# Substitutions in a minibinder against a DUF4174 protein

A histidine stood out at this site, carried on a loop beside a surface made mostly of β-strands, with a ring that could both pack and hydrogen-bond. It belonged to the target, a DUF4174 domain-containing protein from Alphaproteobacteria. All structures and outcomes here came from computational prediction, not measurement, and may not reflect real binding.

Target sequence: MLGLAAVVAGPVLAQKTAPQGWLLQEQVMSGINDLTLAWYAPGSGDVLAAFNCQKGYSDVVFTAYTDRPKAGTKAAKLALKNGMQHVVMEAISGDMHGRYSVGGITSFQSELVDLLKGPFTILVDGVEVGRFSTTTAQKEFDRIIAACPPRAARN

Starting binder sequence: MPRPKRPSTPRQALASLMRRIIATYYQVNPDVPPPDPELERLLEAYERGEIDLTDDDEAVLLAAMTRPR

This is the structural model for those sequences.
């Protein structure tokens, strides 16, 4: 038996396996540790949602990627919701490479952290654009939440 | 020279959010074409109050980054 006749050519063109599910990426940009936790759709590998923050800062950028709304209106509200919590953000939106990007700022305060412990829905101007779960990424969520603590609430 | 500061005006905050949304997009989609170099100049002009980013201007900036041929 010829050991592993490794087929070196196998991974050539579509080599890079598309990420699937939640993936946490960290990089240092100009001395700042930037964390991005994004959901990649199974099959297509399209990013549908992402959390971004800079370590030690409380601002959390949340982005959803969806189809462009009809009639030329721009999305103005972005929300995460479950049965108990409803975290709402003012949003900016626009086309990006044929995908519609909707982004806002929030923080990992207790309401959002509790929401992220289970399944949740993303809403763009009140319309559901996706349903998500964190069960396969609890370590990743714990890491980004710990990196970007909210402003102290003790006053 | 680095750009370390947190945004201090509403325009700076919006431009910072746009830059982070755009940067996040390229981080998670490495195979798309790079942004138009003019984009950063337009965001800086917006921050200085020299232009407004209306719905049309924002859409043009974002769409012009990368139309596939």
């Amino acid at each position: 038996m010829l050991g592993l006749a490794a087929v070196v050519a196998g991974p050539v063109l579509a080599q890079k396996t598309a990420p699937q599910g939640w993936l946490l990426q960290e990089q240092v940009m100009s001395g700042i540790n930037d964390l991005t936790l994004a959901w990649y759709a199974p099959g297509s590998g399209d990013v549908l949602a992402a959390f971004n923050c800079q370590k030690g800062y409380s601002d959390v950028v949340f982005t959803a990627y969806t189809d462009r709304p009809k009639a030329g209106t721009k999305a103005a509200k972005l929300a995460l919701k479950n049965g108990m919590q409803h975290v709402v953000m003012e949003a900016i939106s626009g086309d990006m490479h044929g995908r519609y990007s909707v982004g806002g700022i929030t923080s990992f305060q207790s309401e959002l952290v509790d929401l992220l412990k289970g399944p949740f829905t993303i809403l763009v101007d009140g319309v559901e654009v996706g349903r998500f779960s964190t069960t396969t990424a609890q370590k990743e969520f714990d890491r980004i939440i710990a990196a970007c603590p909210p402003r102290a609430a003790r006053n | 020279m680095p750009r370390p500061k947190r945004p201090s005006t509403p325009r700076q905050a919006l431009a910072s959010l746009m830059r982070r949304i755009i940067a996040t997009y390229y981080q998670v989609n490495p195979d798309v074409p790079p942004p138009d170099p003019e984009l950063e100049r337009l965001l800086e002009a917006y921050e200085r109050g020299e232009i407004d980013l209306t719905d049309d201007d924002e859409a043009v900036l974002l769409a012009a980054m990368t139309r596939p041929r």

The 69-residue binder laid its first helix across the strands, with Leu14, Leu17, Met18 and Ile21 against target Ile92. Binder Tyr25, Tyr26, Val32, Pro33 and Thr66 gathered around the histidine, His97. Each mutant was built on the current lead, initially this design, and compared with it.

## Glu47 to Arg

With Glu47 changed to Arg, predicted affinity increased over the starting design. In the second helix, the glutamate had made no lasting target contact, whereas the arginine lay against target Met29, plausibly helped by its long aliphatic stem. The binder also shifted, bringing its Arg3 against target Tyr57 and breaking its Glu58 salt bridge to target Lys74. This mutant became the current lead.

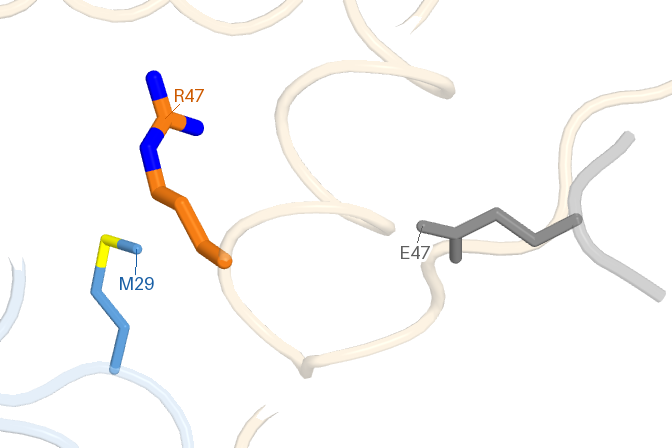
Glu47 to Arg near target Met29, with the old side chain gray, the new one orange and target residues blue. Throughout, dashed lines are the polar contacts of just the one model drawn; only those that persist from model to model count as bonds in the text.

## Pro68 to Tyr

Computationally, the binder carrying Pro68 to Tyr bound more favorably than the current lead. This tail proline had grazed target Asp95, Met96 and His97, and the tyrosine found no steady partner, so the benefit was probably indirect. Binder Tyr25 gained hydrogen bonds to target His97 and the Met96 backbone, while binder Tyr26 lost its bond to His97. The substitution was carried forward.

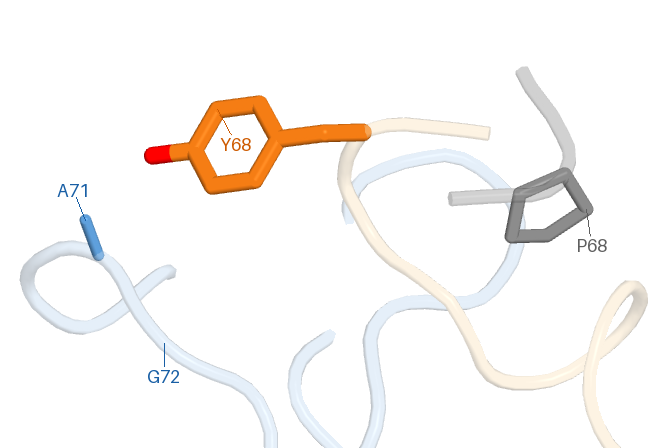
Pro68 to Tyr, with target Ala71 and Gly72.

## Tyr25 to Phe

Tyr25 to Phe was likely a large setback for binding. The first-helix ring still touched target Met96 and His97 and now reached target Tyr65, but its hydrogen bonds disappeared and the binder shifted. In this setting, the hydroxyl may have helped hold the helix in place.

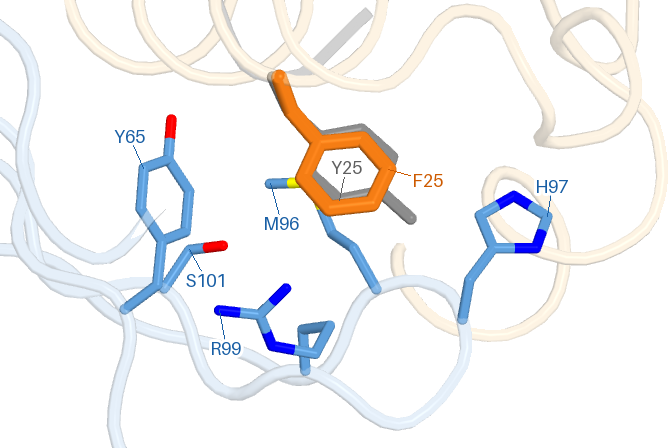
Tyr25 to Phe, with target Tyr65, Met96, His97 and Arg99.

## Thr24 to Ile and Val32 to Leu

The predicted effect of Thr24 to Ile with Val32 to Leu was negative. On the first helix, Ile24 kept the threonine's contact with target Asn52 and added Val61, while Leu32, in the following loop, stayed against target His97. However, the binder moved and its Tyr25 lost the hydrogen bond to His97. Neither substitution could be blamed separately.

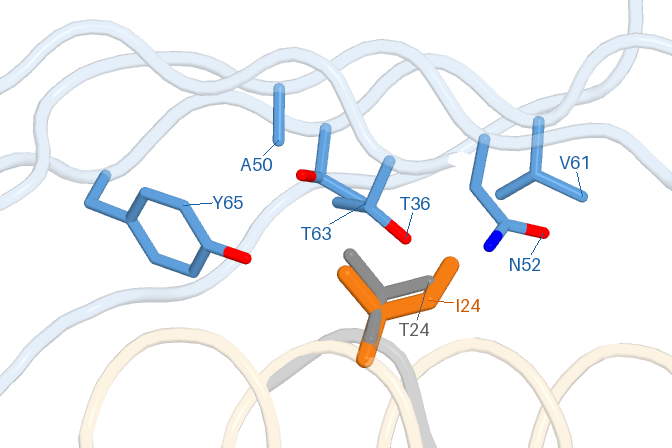
Thr24 to Ile, with target Asn52, Val61 and Thr63.

## Thr66 to Ser

Thr66 to Ser seemed to diminish predicted affinity sharply, and the mutant could not be placed reliably on the target. This tail threonine had only brushed target Thr73 and Asp95, contacts too slight to explain the cost of removing a methyl group.

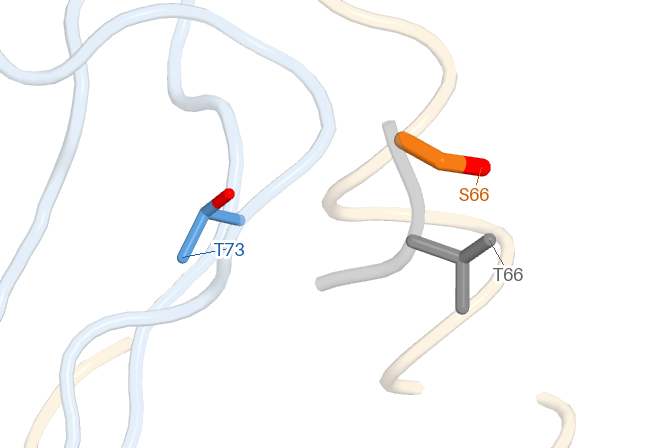
Thr66 to Ser, with target Thr73.

## Ala23 to Met

Against the current lead, Ala23 to Met was predicted to bind far more weakly, with no dependable binding arrangement. The first-helix alanine had no steady target contact. A longer side chain might have crowded the binder's own fold.

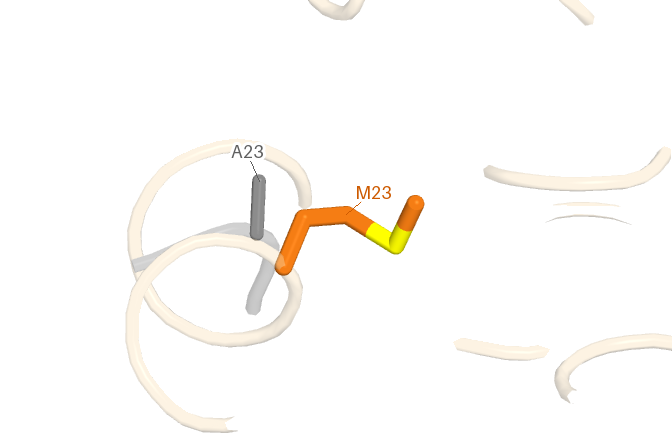
Ala23 to Met, with no target residue close enough to draw.

## Ile21 to Ala and Asp31 to Glu

With Ile21 to Ala and Asp31 to Glu, predicted affinity fell steeply and the binder's position became uncertain. Ile21 had rested on target Ile92 and Gly103, while Asp31, in a loop, had no regular partner. Lost hydrophobic packing was the likelier cause, although the pair was not separated.

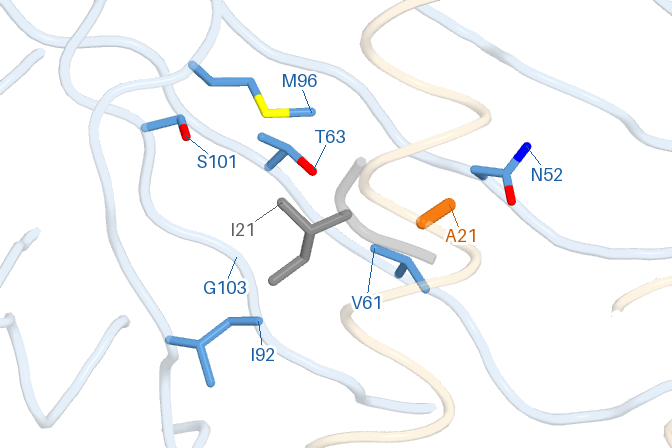
Ile21 to Ala, with target Ile92, Met96 and Gly103.

## Ile22 to Ala

Computationally, the Ile22 to Ala mutant bound much less favorably, and no trustworthy complex emerged. The isoleucine had reached from the first helix to target Met96. Alanine was probably too short to cover that nonpolar side chain.

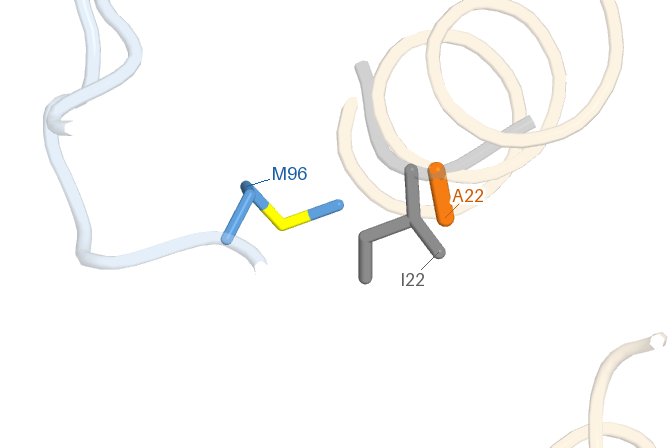
Ile22 to Ala, with target Met96.

## Pro33 to Gln

Pro33 to Gln was likely a major setback for binding. The loop proline had sat against target His97, which the glutamine only skimmed, and binder Tyr25 lost its hydrogen bond there. Proline's rigid ring may have both shaped the loop and supplied a packing surface.

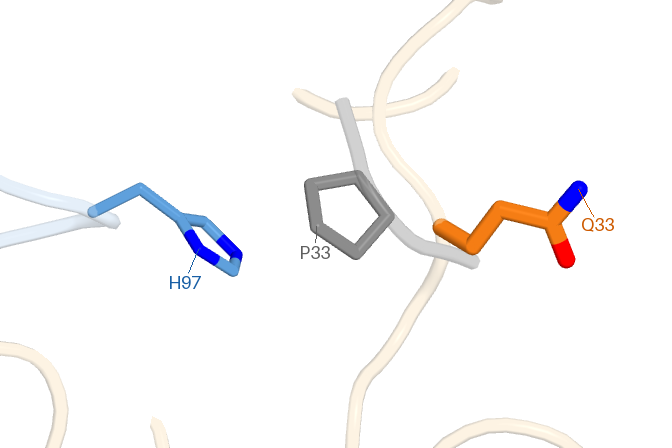
Pro33 to Gln, with target His97.

## Arg3 to Trp and Gln27 to His

The computed effect of Arg3 to Trp with Gln27 to His was strongly negative, leaving the binding mode unresolved. Near the binder's N-terminus, Arg3 had lightly touched target Tyr57, while binder Gln27, on the first helix, had lain against target Thr36. Either new ring could have fitted poorly.

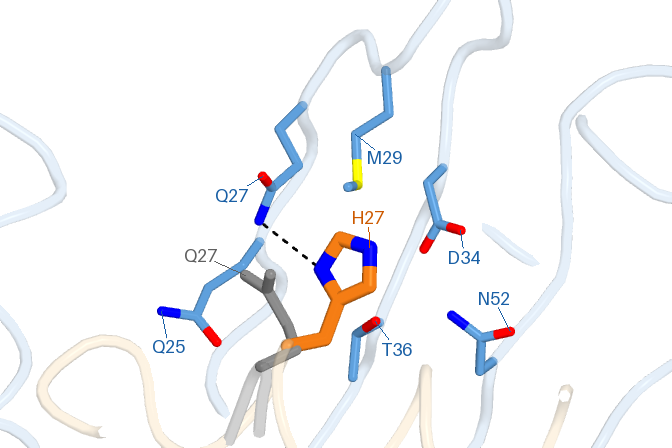
Gln27 to His, with target Gln25, Gln27 and Thr36.

## Val32 to Leu

Val32 to Leu alone seemed to diminish modelled affinity greatly, with no reliable placement. Valine's compact shape may have suited its contact with target His97. Leucine had kept that contact when paired with Ile24, so that substitution may have softened the damage.

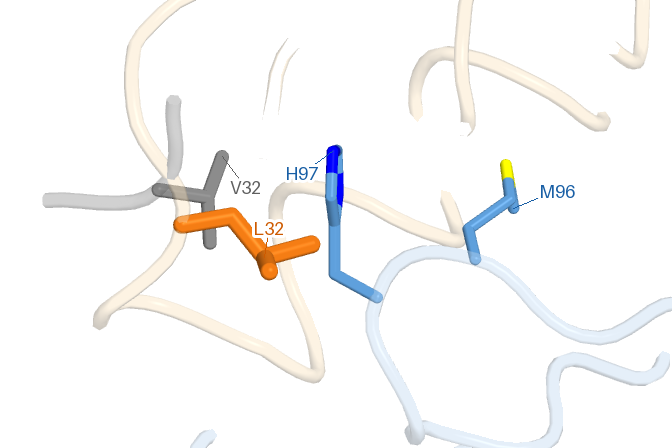
Val32 to Leu, with target Met96 and His97.

## Tyr25 to Phe and Met65 to Phe

Against the current lead, Tyr25 to Phe with Met65 to Phe was predicted to bind more strongly. Phe25 again gave up the tyrosine's hydrogen bonds, lying against target Met96, His97 and Arg99, while binder Tyr26 regained its bond to His97. In the tail, Phe65 kept the methionine's contacts with target Ile92 and Gly94 and added Ser93 and Met96. Its backbone bonds to target Thr73 and Asp95 were lost, but binder Thr66 now paired with the Asp95 backbone.

Because Phe25 alone had fared badly, Phe65 made the difference here, perhaps by laying a broad ring over the hydrophobic patch. Phe65 was not tested by itself. The double mutant became the current lead.

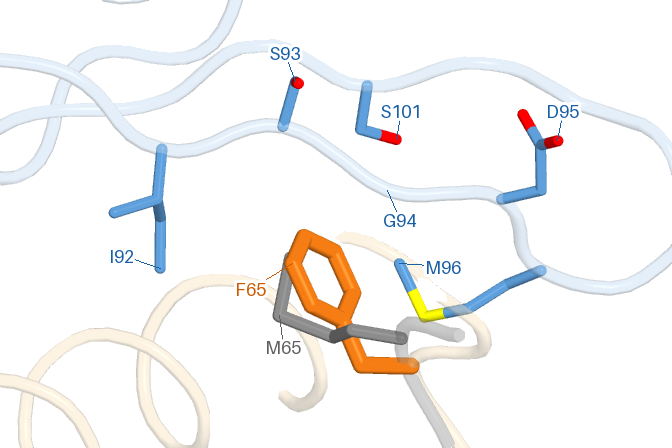
Met65 to Phe, with target Ile92, Ser93, Gly94 and Met96.

## Ile21 to Leu and Gly49 to Phe

With Ile21 to Leu and Gly49 to Phe, predicted affinity decreased markedly. Leu21 preserved the contacts with target Ile92 and Gly103. Phe49 pressed against target Ile32 and Gln54, where the loop glycine had only grazed Ile32, but neighboring binder Arg48 lost target Met29 and Ser30. The ring may have displaced it, though Leu21 could also have contributed.

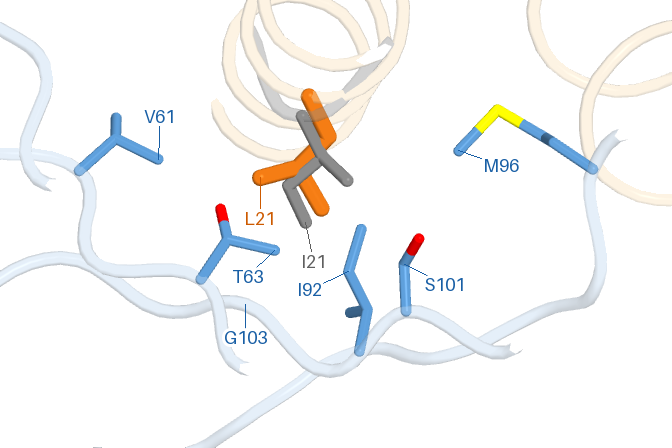
Ile21 to Leu, with target Val61, Ile92 and Gly103.

## Gln27 to Tyr

Computationally, the binder carrying Gln27 to Tyr bound far less favorably and had no well-defined position. The glutamine had nestled against target Gln25 and Thr36 and hydrogen-bonded to the target's own Gln27. This polar spot probably suited a slender amide better than a ring, consistent with the earlier His27 mutant.

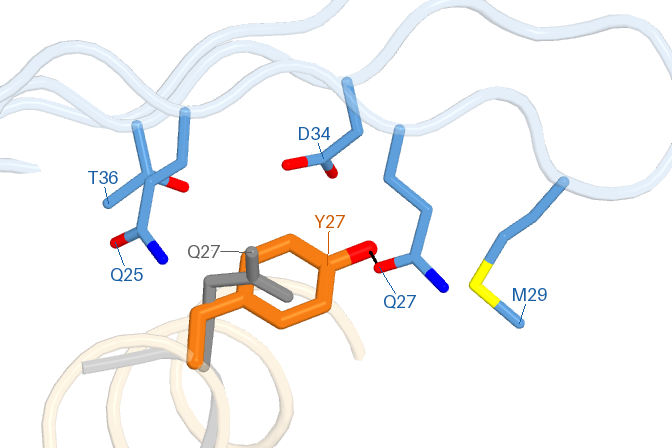
Gln27 to Tyr, with target Gln25, Gln27 and Thr36.

## Leu17 to Tyr and Tyr26 to Phe

Leu17 to Tyr with Tyr26 to Phe was likely a severe setback for binding, and no credible complex formed. Leu17 had fitted against target Ile92, Gly104 and Ile105, and Tyr26 had hydrogen-bonded to target His97. Crowding at the first site, the missing hydroxyl at the second, or both could have been responsible.

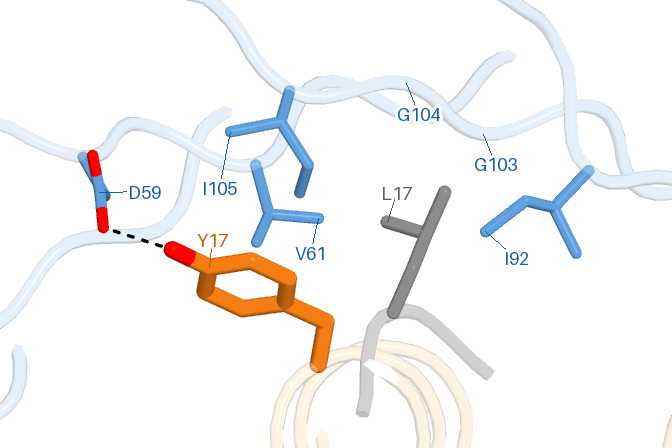
Leu17 to Tyr, with target Ile92, Gly104 and Ile105.

## Ala59 to Asp

The predicted effect of Ala59 to Asp was strongly negative. Neither residue held a target contact from the third helix, but binder Thr66 lost its backbone bond to target Asp95. Aspartate, a poor helix former, may have unsettled the helix leading into the tail.

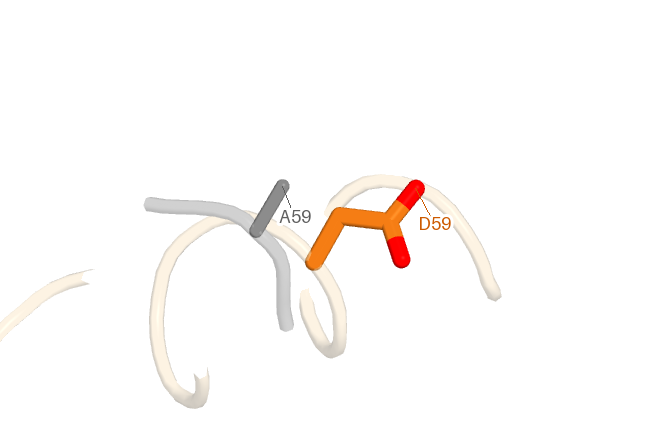
Ala59 to Asp, with no target residue near enough to show.

## Arg48 to Pro

Arg48 to Pro seemed to lower predicted affinity. The arginine had lain against target Met29 and Ser30, whereas proline met Tyr57 instead. Losing that reach, or distorting the end of the second helix, could have explained the decline.

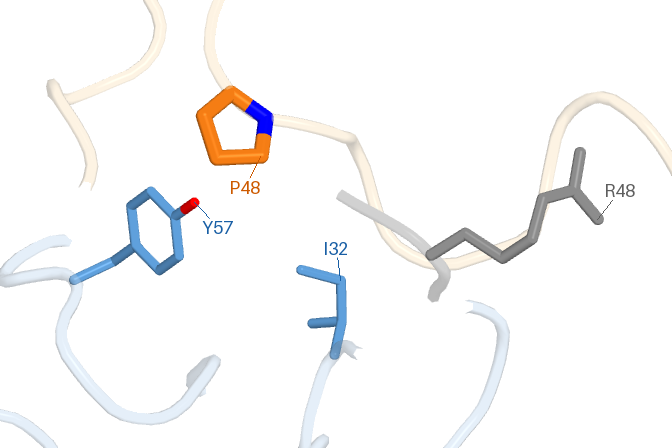
Arg48 to Pro, with target Ile32 and Tyr57.

## Arg47 to Gln

Against the current lead, Arg47 to Gln was predicted to be much weaker. By then the arginine only brushed target Gln27, Met29, Ile32 and Gln54, and glutamine kept no steady contact. The binder shifted, its Tyr46 leaving target Gln54 and its Arg48 leaving Met29. Since glutamate had also trailed arginine, length or positive charge may have mattered.

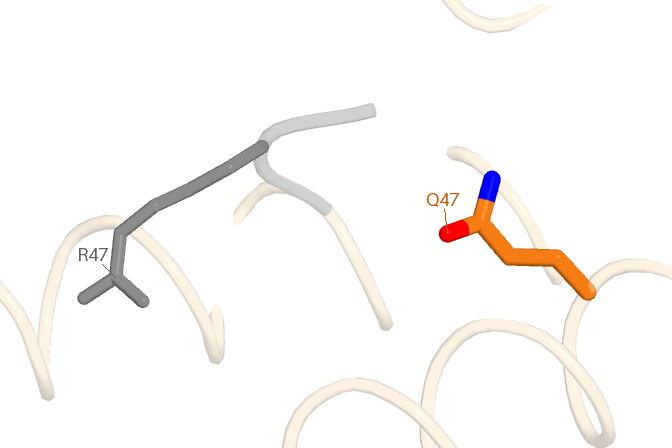
Arg47 to Gln, with no target residue within drawing range.

## Asn29 to Asp and Thr66 to Phe

With Asn29 to Asp and Thr66 to Phe, computed affinity dropped heavily and the complex became uncertain. Asn29, in a loop, had hydrogen-bonded to target Arg99, and Thr66 had paired with the target Asp95 backbone. Aspartate might have suited an arginine partner, and serine had also fared poorly at position 66, so suspicion fell on Phe66 without isolating it.

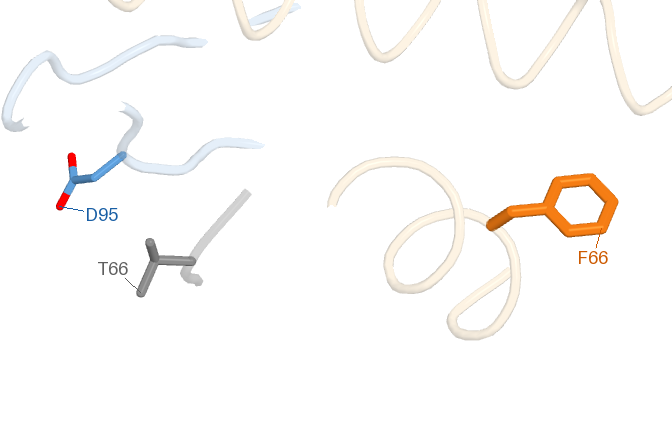
Thr66 to Phe, with target Asp95.

## The final design

The best design carried Glu47 to Arg, Pro68 to Tyr, Tyr25 to Phe and Met65 to Phe. It was predicted to bind far better than the start, with a confidently modelled interface.

Final binder sequence: MPRPKRPSTPRQALASLMRRIIATFYQVNPDVPPPDPELERLLEAYRRGEIDLTDDDEAVLLAAFTRYR

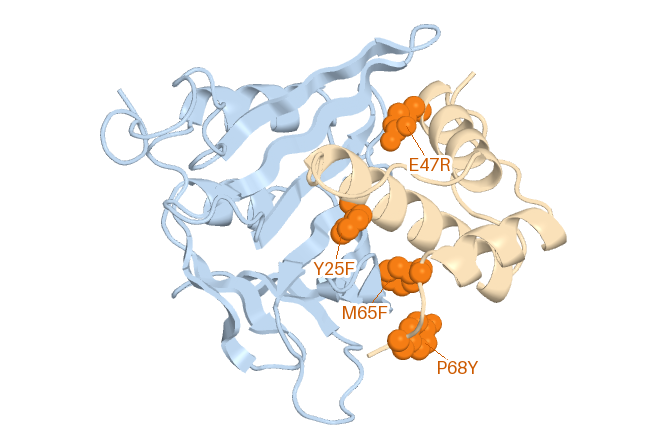
The final complex, with the target pale blue, the binder pale orange and side chains differing from the start as orange spheres.

## What this target wanted from a binder

The predictions favored nonpolar cover over target Ile92, Met96 and the nearby glycines, supplied by binder Leu14, Leu17, Ile21, Ile22 and Phe65. Around target His97, they favored aromatic rings at binder positions 25 and 26, a compact Val32 and a rigid Pro33. Phenylalanine at position 25 was favored only alongside Phe65.

Polar contacts framed this core. Binder Gln27 met target Gln27, binder Asn29 and Asp31 met target Arg99, and the backbones of binder Thr66 and Tyr68 paired with target Asp95 and Ser93. Near target Met29, arginine was preferred at binder positions 47 and 48.

The predictions argued against shortening Ile22, placing a ring at position 27 or replacing Thr66. They also disfavored bulk at Ala23 and an acid at Ala59, although neither alanine steadily touched the target.